Q: What surface of the target does the binder cover?

A: The target is a YraN family protein from a Bacteroidota bacterium. The binder, an antibody Fv, covers a helix, the turn and loop after it, and nearby strands. Every structure and effect described here is computed rather than measured.

Q: These are the sequences.

Target: MGPYGEALAAAYLRTQGYRLLFQNWRSGPHEIDLIAWHQGELAFIEVRTVSAHAPSPPETSIGPSKQAALHRAIQHFLQENPAYSALPARIDIVAIRLTHPPEVVLLPDAFR

Starting binder: VH: QVQLQQSGADLVRPGASVKLSCTASGFTSTFYYMHWVKQRPEQGLEWIGRILPANGDIKYAPKFQDKATLTADTSSNTAYLQLSSLTSEDTAVYYCGRVLSKKSWGQGTTLTVSS VL: DIVMTQSQKLMSTSVGDRVSITCKASQIVGDFVAWYQQKPGQSPKPLIYLADDRNTGVPDRFTGSGSGTDFTLTINNVQSDDLADYFCLQMKTDPLTFGAGTKLELK

Backbone model:
């Protein structure tokens, strides 16, 4: 899904008052889908898509390996962008069920 | 919430070294830096540097490059500030903080360097 | 190093007054400025971050404004509990640097 899901998430987040700072940030092996400012925090956003008939809600928690990879990507982002290193930060999930129309669920501060 | 507990006040002689500690309790993420700040009444607040405990990334303010050494022990959630070759100019309160802009800092450690 | 200048070292005021504490950066720092309150014997407490975002629990009579190089902390309807030192901090560029502080006291 990639580009379609991320574009949908970005559009949705703007309607929710997020100020997008980076989209598809990449550095070496590290990737972060979206980075935004929202409600006084730097939000690192993971976008997830699931099929329309998936048995569980799209907001299902991310497994430990993916969480660790995201944490390492965030660490690297802060090393390269030190202006953000002393700001409050959180991880959000935007989960998209590919129904017609798509269902979008925003989970702020989804895990740490 | 993260709470930061700093080591107690210390009185040391000039020329010695000292190691101050800052222990985080509660939930901590692997992407938060620990920052250190020095405060003297006449000189105000001075940023010493930061360390990312998860991978050991460190940045020092140039003024403290040869004075301070930052280390961390992830198993105990403790960060350390070591100060070497102490002089009266090192007499100060030293604070730690994870998010300087939003969360409270540690309670501070008073260091007195006196002959 | 970016110098953060608070031109007023001491401000005398009365309960109910409006005061403005200024902070000027020697280089453009965008919105990467925070404001702190410190009372005697206590660690600094963050009030405002990213120039104008109020921390949770900070009364709305505290307002941050400015961008680029010129920043202001405004306290409306000053209360006796607001008597403290106030510092700005820039976080745009290493090393992080603080203003020298402004002490607010009652007349």
């Amino acid at each position: 899904m990639g580009p379609y899901g991320e574009a949908l998430a970005a559009a949705y987040l703007r309607t929710q008052g997020y100020r997008l700072l980076f989209q598809n940030w990449r550095s070496g092996p590290h990737e972060i889908d979206l980075i935004a400012w929202h409600q006084g925090e730097l939000a690192f956003i993971e976008v997830r898509t699931v099929s329309a008939h998936a048995p569980s809600p799209p907001e299902t928690s991310i497994g430990p390996s993916k969480q660790a990879a995201l944490h390492r990507a965030i660490q690297h982002f802060l090393q390269e962008n030190p202006a953000y290193s002393a700001l409050p930060a959180r991880i959000d999930i935007v989960a998209i069920r590919l129904t017609h129309p798509p269902e979008v669920v925003l989970l702020p501060d989804a895990f740490r | 919430q993260v709470q930061l507990q700093q080591s107690g006040a210390d009185l040391v002689r000039p020329g010695a070294s000292v190691k101050l500690s800052c222990t985080a309790s509660g939930f901590t993420s692997t992407f938060y830096y620990m920052h250190w700040v020095k405060q003297r009444p006449e000189q105000g607040l001075e940023w010493i540097g930061r360390i990312l405990p998860a991978n050991g990334d460190i940045k020092y303010a140039p003024k403290f490059q040869d004075k301070a050494t930052l280390t961390a022990d992830t198993s105990s959630n403790t960060a350390y500030l070591q100060l070497s070759s102490l002089t009266s100019e090192d007499t100060a309160v030293y604070y730690c903080g994870r998010v300087l802009s939003k969360k409270s800092w540690g309670q501070g450690t008073t260091l007195t360097v006196s002959s | 190093d970016i110098v953060m200048t608070q031109s007023q070292k001491l401000m005398s005021t009365s309960v109910g007054d409006r005061v403005s504490i200024t902070c000027k950066a020697s280089q453009i720092v965008g919105d990467f400025v925070a404001w702190y309150q410190q009372k005697p014997g206590q660690s600094p407490k963050p009030l405002i971050y990213l120039a104008d975002d109020r921390n949770t629990g900070v009364p709305d009579r505290f307002t941050g404004s400015g961008s680029g190089t010129d920043f202001t902390l405004t306290i409306n309807n000053v209360q006796s509990d607001d008597l403290a030192d106030y510092f700005c901090l820039q976080m745009k560029t290493d090393p992080l640097t603080f203003g020298a502080g402004t002490k607010l006291e009652l007349k």

Where do they meet?

A: VH CDR-H1 and CDR-H2 lie along the target's helix from His71 to Gln79, CDR-H3 meets Ala86 to Pro88, and VL covers Trp37 and Leu87. Numbering is sequential along each chain. Binder residues always carry VH or VL; all others are the target's.

Q: Each step starts from the best design so far. Is VH F31M + VH L100I expected to enhance or reduce affinity?

A: It is expected to reduce it. In CDR-H1, VH Met31 covers His71, Ile74 and Ile91 as the ring did, though perhaps less snugly. In CDR-H3, VH Ile100 trades Ala86 for Pro88. VH Thr30 also loses its hydrogen bond to His71.

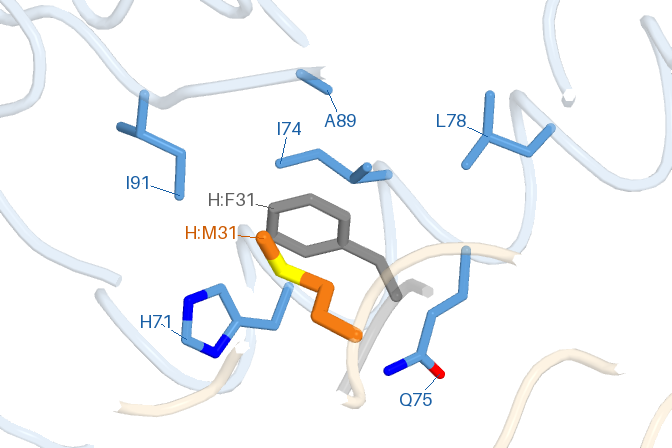
VH F31M near His71, Ile74 and Ile91, with the old side chain gray, the new one orange and target residues blue. Throughout, dashed lines are the polar contacts of just the one model drawn; only those that persist from model to model count as bonds in the text.

Q: Characterise the predicted outcome of VH S101G + VL M91I.

A: Improved binding, so both changes are kept. VH Gly101 gives up serine's hydrogen bond to the Ala86 backbone, but VL Ile91 in CDR-L3 touches Ala86 as well as Leu87, and VH Arg98 settles against Pro88. Closer nonpolar packing may outweigh the lost bond.

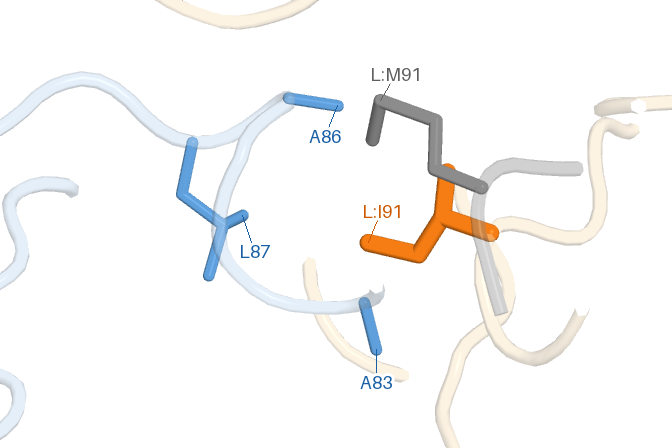
VL M91I beside Ala83, Ala86 and Leu87.

Q: Does VH F31W + VH G101M strengthen binding?

A: No, predicted binding gets much weaker. VH Trp31 reaches Phe44 and Gln75 but leaves Ile91. VH Met101 meets Leu87 where glycine only grazed Pro88, and VH Arg98 loses Pro88. The added bulk may disturb the fit.

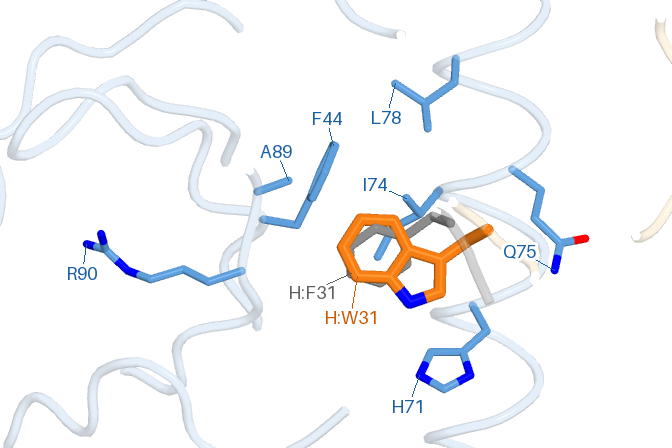
VH F31W among Phe44, His71, Ile74 and Gln75.

Q: True or false: VH L100T + VL L50E strengthens binding.

A: False; predicted binding is far weaker, with no reliable placement of the binder. VH Leu100 had a backbone hydrogen bond with Ala86, and VL Leu50 in CDR-L2 lay against Trp37. Polar replacements plausibly suit these nonpolar surroundings poorly.

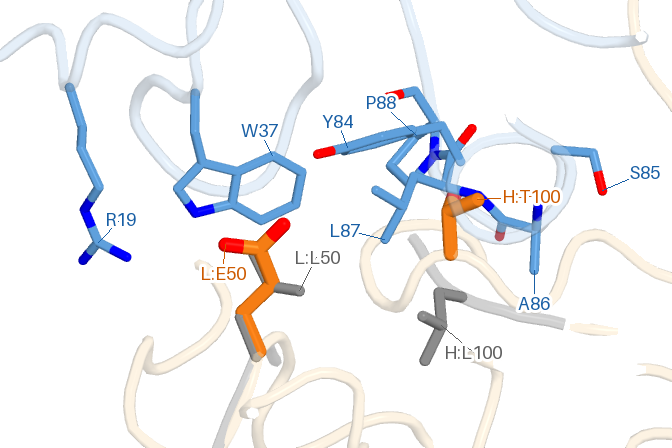
VH L100T + VL L50E overlaid on the earlier pose, near Trp37, Ala86 and Leu87.

Q: Should VH L52Q + VH N55T raise or lower affinity?

A: It is expected to raise it, and both carry forward. In CDR-H2, VH Gln52 keeps leucine's contact with Gln75 and adds hydrogen bonds to that residue's backbone and to Gln79. VH Thr55 engages both glutamines, which asparagine only brushed. Polar partners seem to suit this helix face. Meanwhile VH Thr30 moves to the Ala89 backbone and Ile91, and VH Tyr32 bonds to His71.

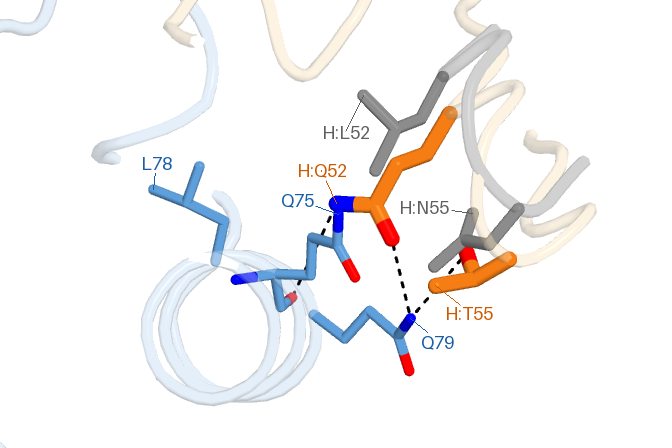
VH L52Q + VH N55T facing Gln75, Leu78 and Gln79.

Q: What is the predicted outcome of VH Y33D + VL L50I?

A: Severely impaired binding, with no dependable pose. VH Tyr33 covered Leu78 and Ser85, and a short, charged aspartate is probably a poor substitute. The isoleucine may also fit Trp37 less well than leucine did.

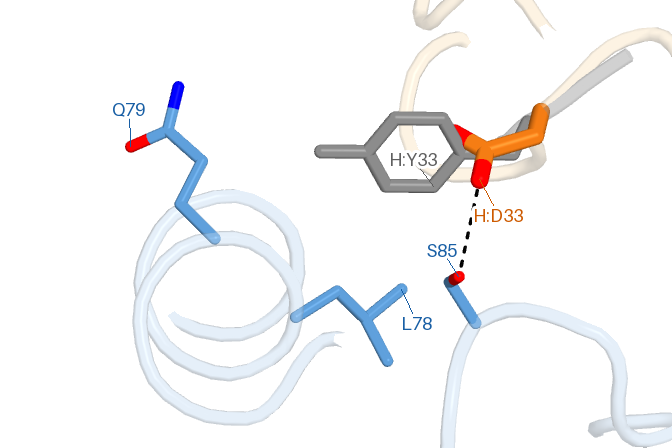
VH Y33D near Leu78, Gln79 and Ser85.

Q: Does VH D57F + VL K92D tighten binding?

A: No, it is predicted to weaken. VH Phe57 in CDR-H2 rests on Gln79 as aspartate did, and VL position 92 in CDR-L3 only skims Ala83 either way. VH Thr30 returns to the helix and VH Tyr32 loses its His71 bond, but the local contacts do not explain why.

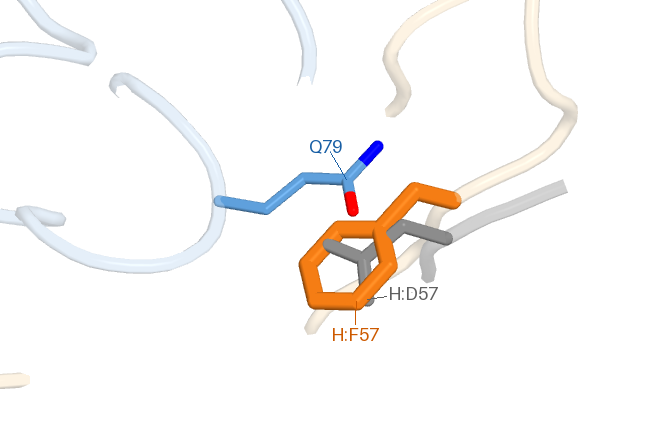
VH D57F beside Gln79.

Q: True or false: VH Y32N + VL K92D improves binding.

A: False; modelled binding gets weaker. VH Tyr32 bonded to His71 and spanned Ile74, Gln75, Leu78 and Ala89, whereas asparagine holds only Ala89, bonding to its backbone. VL Asp92 again just skims Ala83. Lost helix coverage could matter, though the charge reversal appears in both of these setbacks.

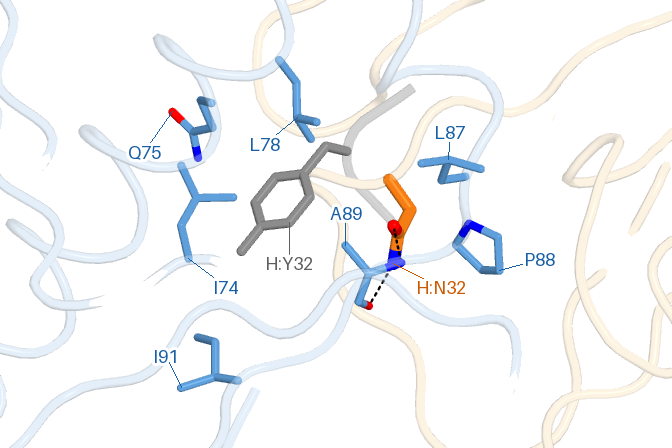
VH Y32N near Ile74, Gln75, Leu78 and Ala89.

Q: Is VL Y49F + VL T56N expected to enhance or reduce affinity?

A: To reduce it. Without its hydroxyl, framework residue VL Phe49 keeps Trp37 but exchanges Gly40 for Leu87 and Pro88. VL Asn56 in CDR-L2 loses a faint touch on Gln39. The binder shifts, and VH Thr30 leaves Ala89 and Ile91.

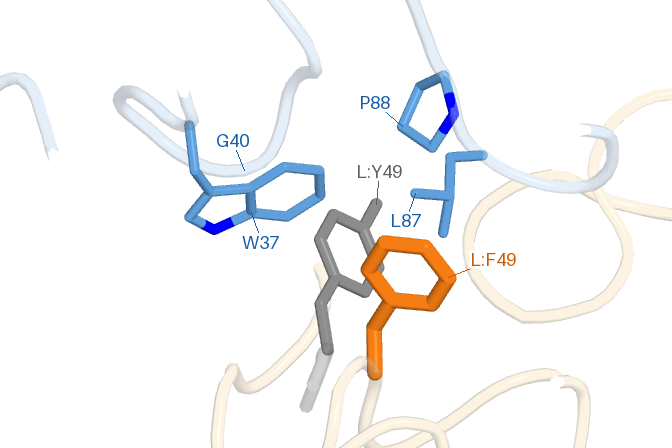
VL Y49F among Trp37, Gly40, Leu87 and Pro88.

Q: Characterise the predicted outcome of VH T28N + VH D57Y.

A: Improved binding, and both join the best design so far. VH Asn28 in CDR-H1 takes over the Arg112 contact from VH Phe27, where threonine had no lasting partner. VH Tyr57 stays on Gln79, and VH Arg50 gains a hydrogen bond to Ser85, although VH Thr55 loses its bond to Gln79. Neither change can be credited alone.

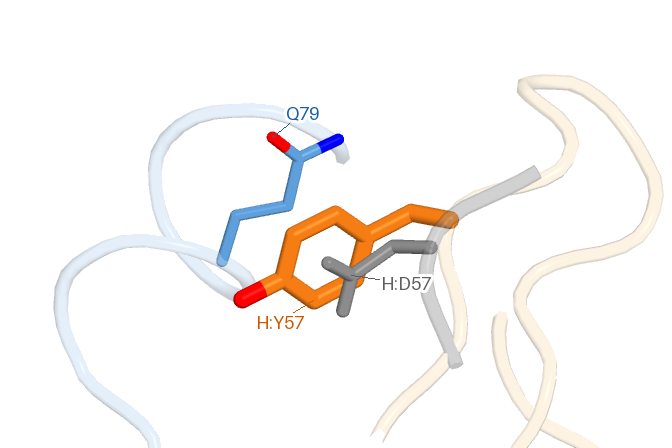
VH D57Y beside Gln79.

Q: Does VH T30S + VH A54G strengthen binding?

A: No, predicted binding weakens. VH Thr30 bonded to the Ala89 backbone and lay against Arg90 and Ile91; serine bonds to His71 and Gln75 instead, and VH Tyr32 loses its His71 bond. VH position 54 in CDR-H2 only brushes Gln75 either way. Threonine's methyl may help seat the loop on the strand.

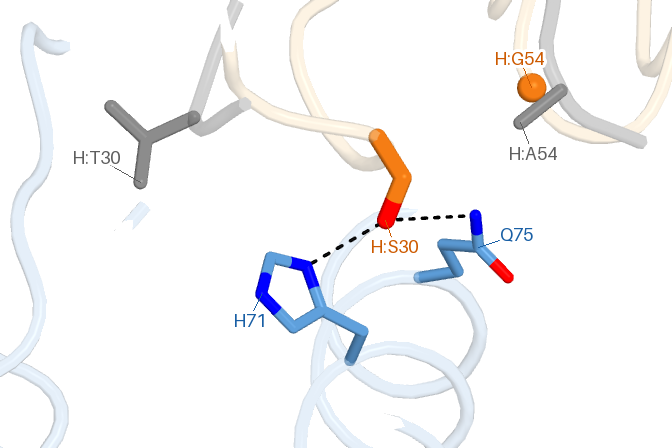
VH T30S + VH A54G near His71 and Gln75, with the old binder overlaid on the new pose.

Q: True or false: VH T30S + VH F31I strengthens binding.

A: False; binding is predicted to fall. VH Ser30 now has no stable partner. VH Ile31 only grazes His71, Ile74 and Leu78, replacing a phenylalanine that by now makes no consistent contact. This again suggests a preference for threonine.

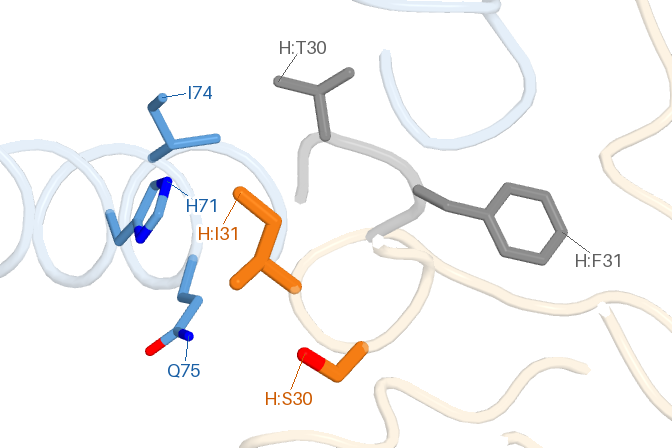
VH T30S + VH F31I near His71, Ile74 and Gln75, with the old binder overlaid on the new pose.

Q: Should VH R50H + VH Y57N raise or lower affinity?

A: It is expected to lower it sharply, leaving the binder's position uncertain. In CDR-H2, VH Arg50 bonded to Ser85 and VH Tyr57 lay on Gln79. The shorter replacements may fail to reach them.

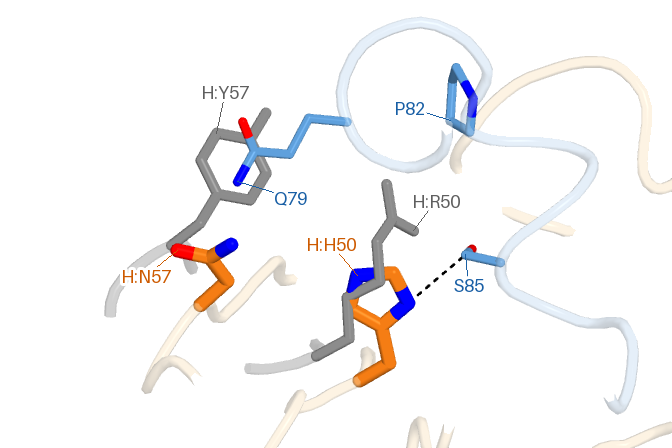
VH R50H + VH Y57N near Gln79, Pro82 and Ser85.

Q: What is predicted for VH R98E + VH L100I?

A: Impaired binding. VH Glu98 loses arginine's contact with Pro88. VH Ile100 keeps the backbone bond with Ala86 but no longer packs against it, hinting that leucine's shape fits better. VH Thr30 also leaves the strand.

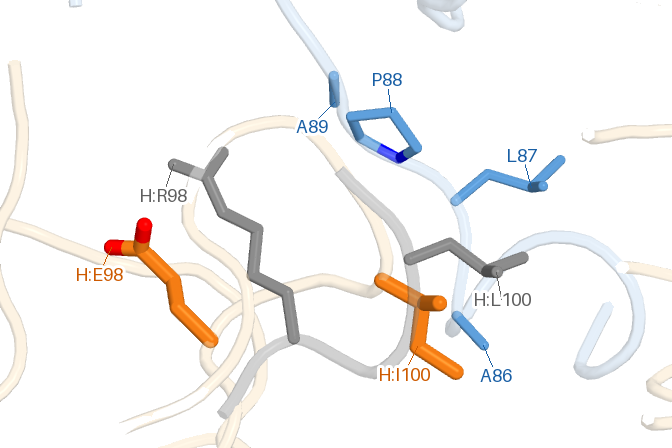
VH R98E + VH L100I beside Ala86, Leu87 and Pro88.

Q: Does VH Y57L + VL D53N tighten binding?

A: No, modelled binding gets far weaker. VH Leu57 still meets Gln79, but VL Asn53 in CDR-L2 loses both the hydrogen bond and the packing that aspartate had with Trp37. A carboxylate is probably the better acceptor for the indole NH, though losing the tyrosine may contribute.

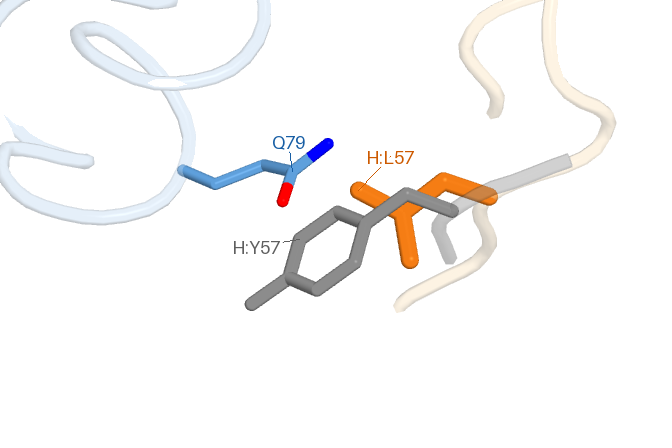
VH Y57L beside Gln79.

Q: True or false: VH Q52L + VL N55A improves binding.

A: False; predicted binding drops steeply. VH Leu52 touches Gln75 but cannot make glutamine's hydrogen bonds to Gln75 and Gln79. VL position 55 in CDR-L2 has no regular target contact either way, so the lost bonds are the likelier cause.

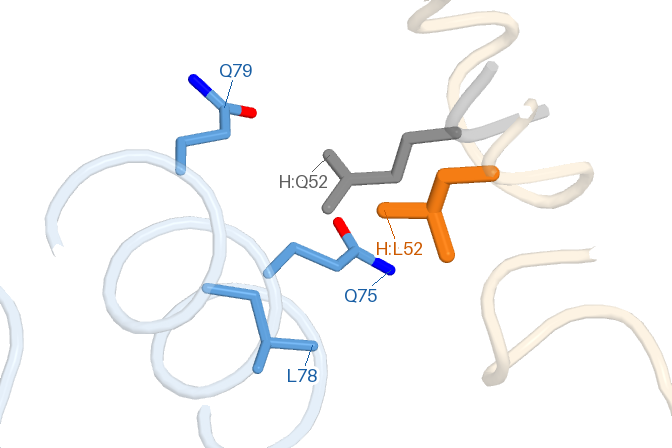
VH Q52L facing Gln75, Leu78 and Gln79.

Q: Is VH F31I + VH Y32N expected to enhance or reduce affinity?

A: Neither, and the pair is not kept. VH Asn32 again gives up the helix and bonds to the Ala89 backbone. VH Thr30 moves to the helix, while VH Ile31 covers Ile74, Ala89, Arg90 and Ile91, which the phenylalanine was not holding. That nonpolar packing may compensate.

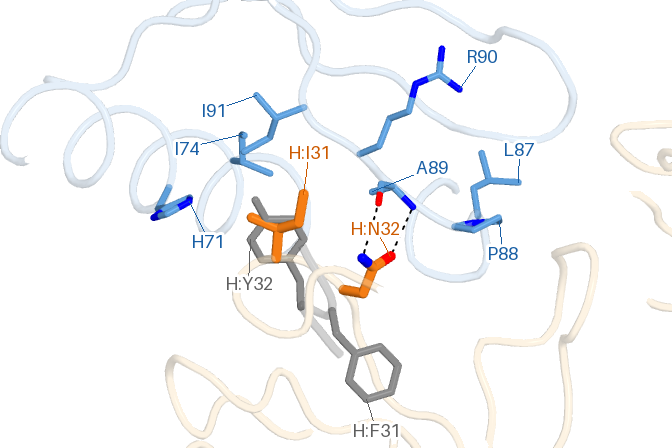
VH F31I + VH Y32N near Ile74, Ala89, Arg90 and Ile91.

Q: Characterise the predicted outcome of VH Y33S + VH L100S.

A: Greatly impaired binding. VH Ser33 loses Leu78 and hardly reaches Ser85. VH Ser100 leaves Ala86 and bonds to the Gly40 backbone. One new hydrogen bond apparently cannot replace two large side chains.

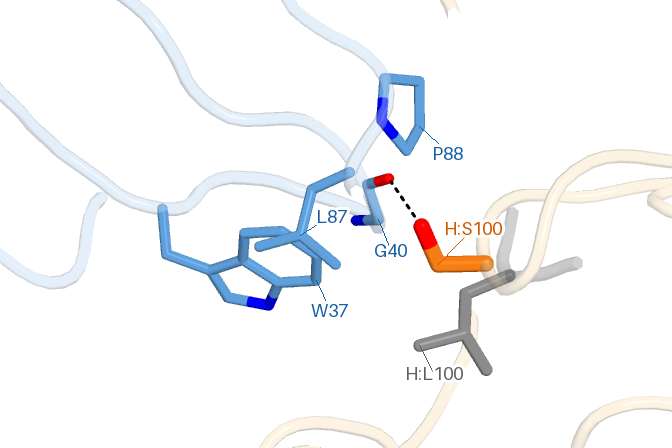
VH L100S near Trp37, Gly40, Leu87 and Pro88, with the old binder overlaid on the new pose.

Q: Which design is best overall?

A: The one carrying VH T28N + L52Q + N55T + D57Y + S101G and VL M91I. It is predicted to bind far better than the start, with a confidently modelled interface.

Final binder: VH: QVQLQQSGADLVRPGASVKLSCTASGFNSTFYYMHWVKQRPEQGLEWIGRIQPATGYIKYAPKFQDKATLTADTSSNTAYLQLSSLTSEDTAVYYCGRVLGKKSWGQGTTLTVSS VL: DIVMTQSQKLMSTSVGDRVSITCKASQIVGDFVAWYQQKPGQSPKPLIYLADDRNTGVPDRFTGSGSGTDFTLTINNVQSDDLADYFCLQIKTDPLTFGAGTKLELK

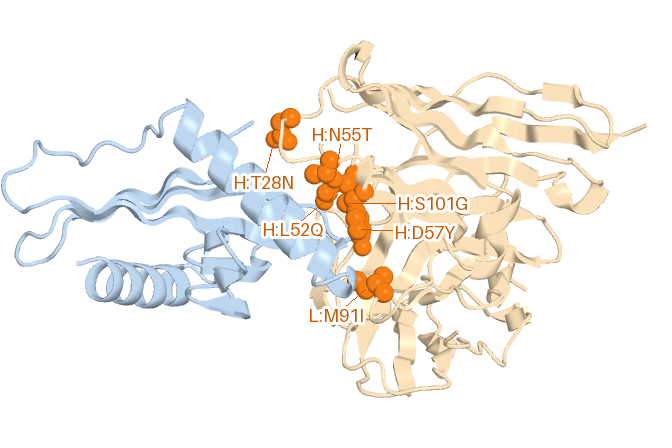
The final complex, with the target pale blue, the binder pale orange and side chains that differ from the start as orange spheres.

Q: What does this target want from a binder?

A: Since changes came in pairs, individual preferences are inferences. On the helix, the predictions favor hydrogen-bonding partners for Gln75 and Gln79, especially VH Gln52, with VH Tyr57 alongside and VH Tyr33 over Leu78. The patch around Ile74, Ala89 and Ile91 suits VH Thr30 and VH Tyr32, though another CDR-H1 arrangement does about as well.

From Ser85 to Pro88, they favor the long arginines at VH 50 and 98, nonpolar VH Leu100 and VL Ile91, and a small VH 101. Trp37 suits VL Tyr49 and VL Leu50 for packing, with VL Asp53 as acceptor.

The largest predicted losses accompany small polar residues at VH 33 or 100, charge at VL 50, added bulk at VH 31 and 101, and removal of the hydrogen-bonding side chains at VH 50, VH 52 or VL 53.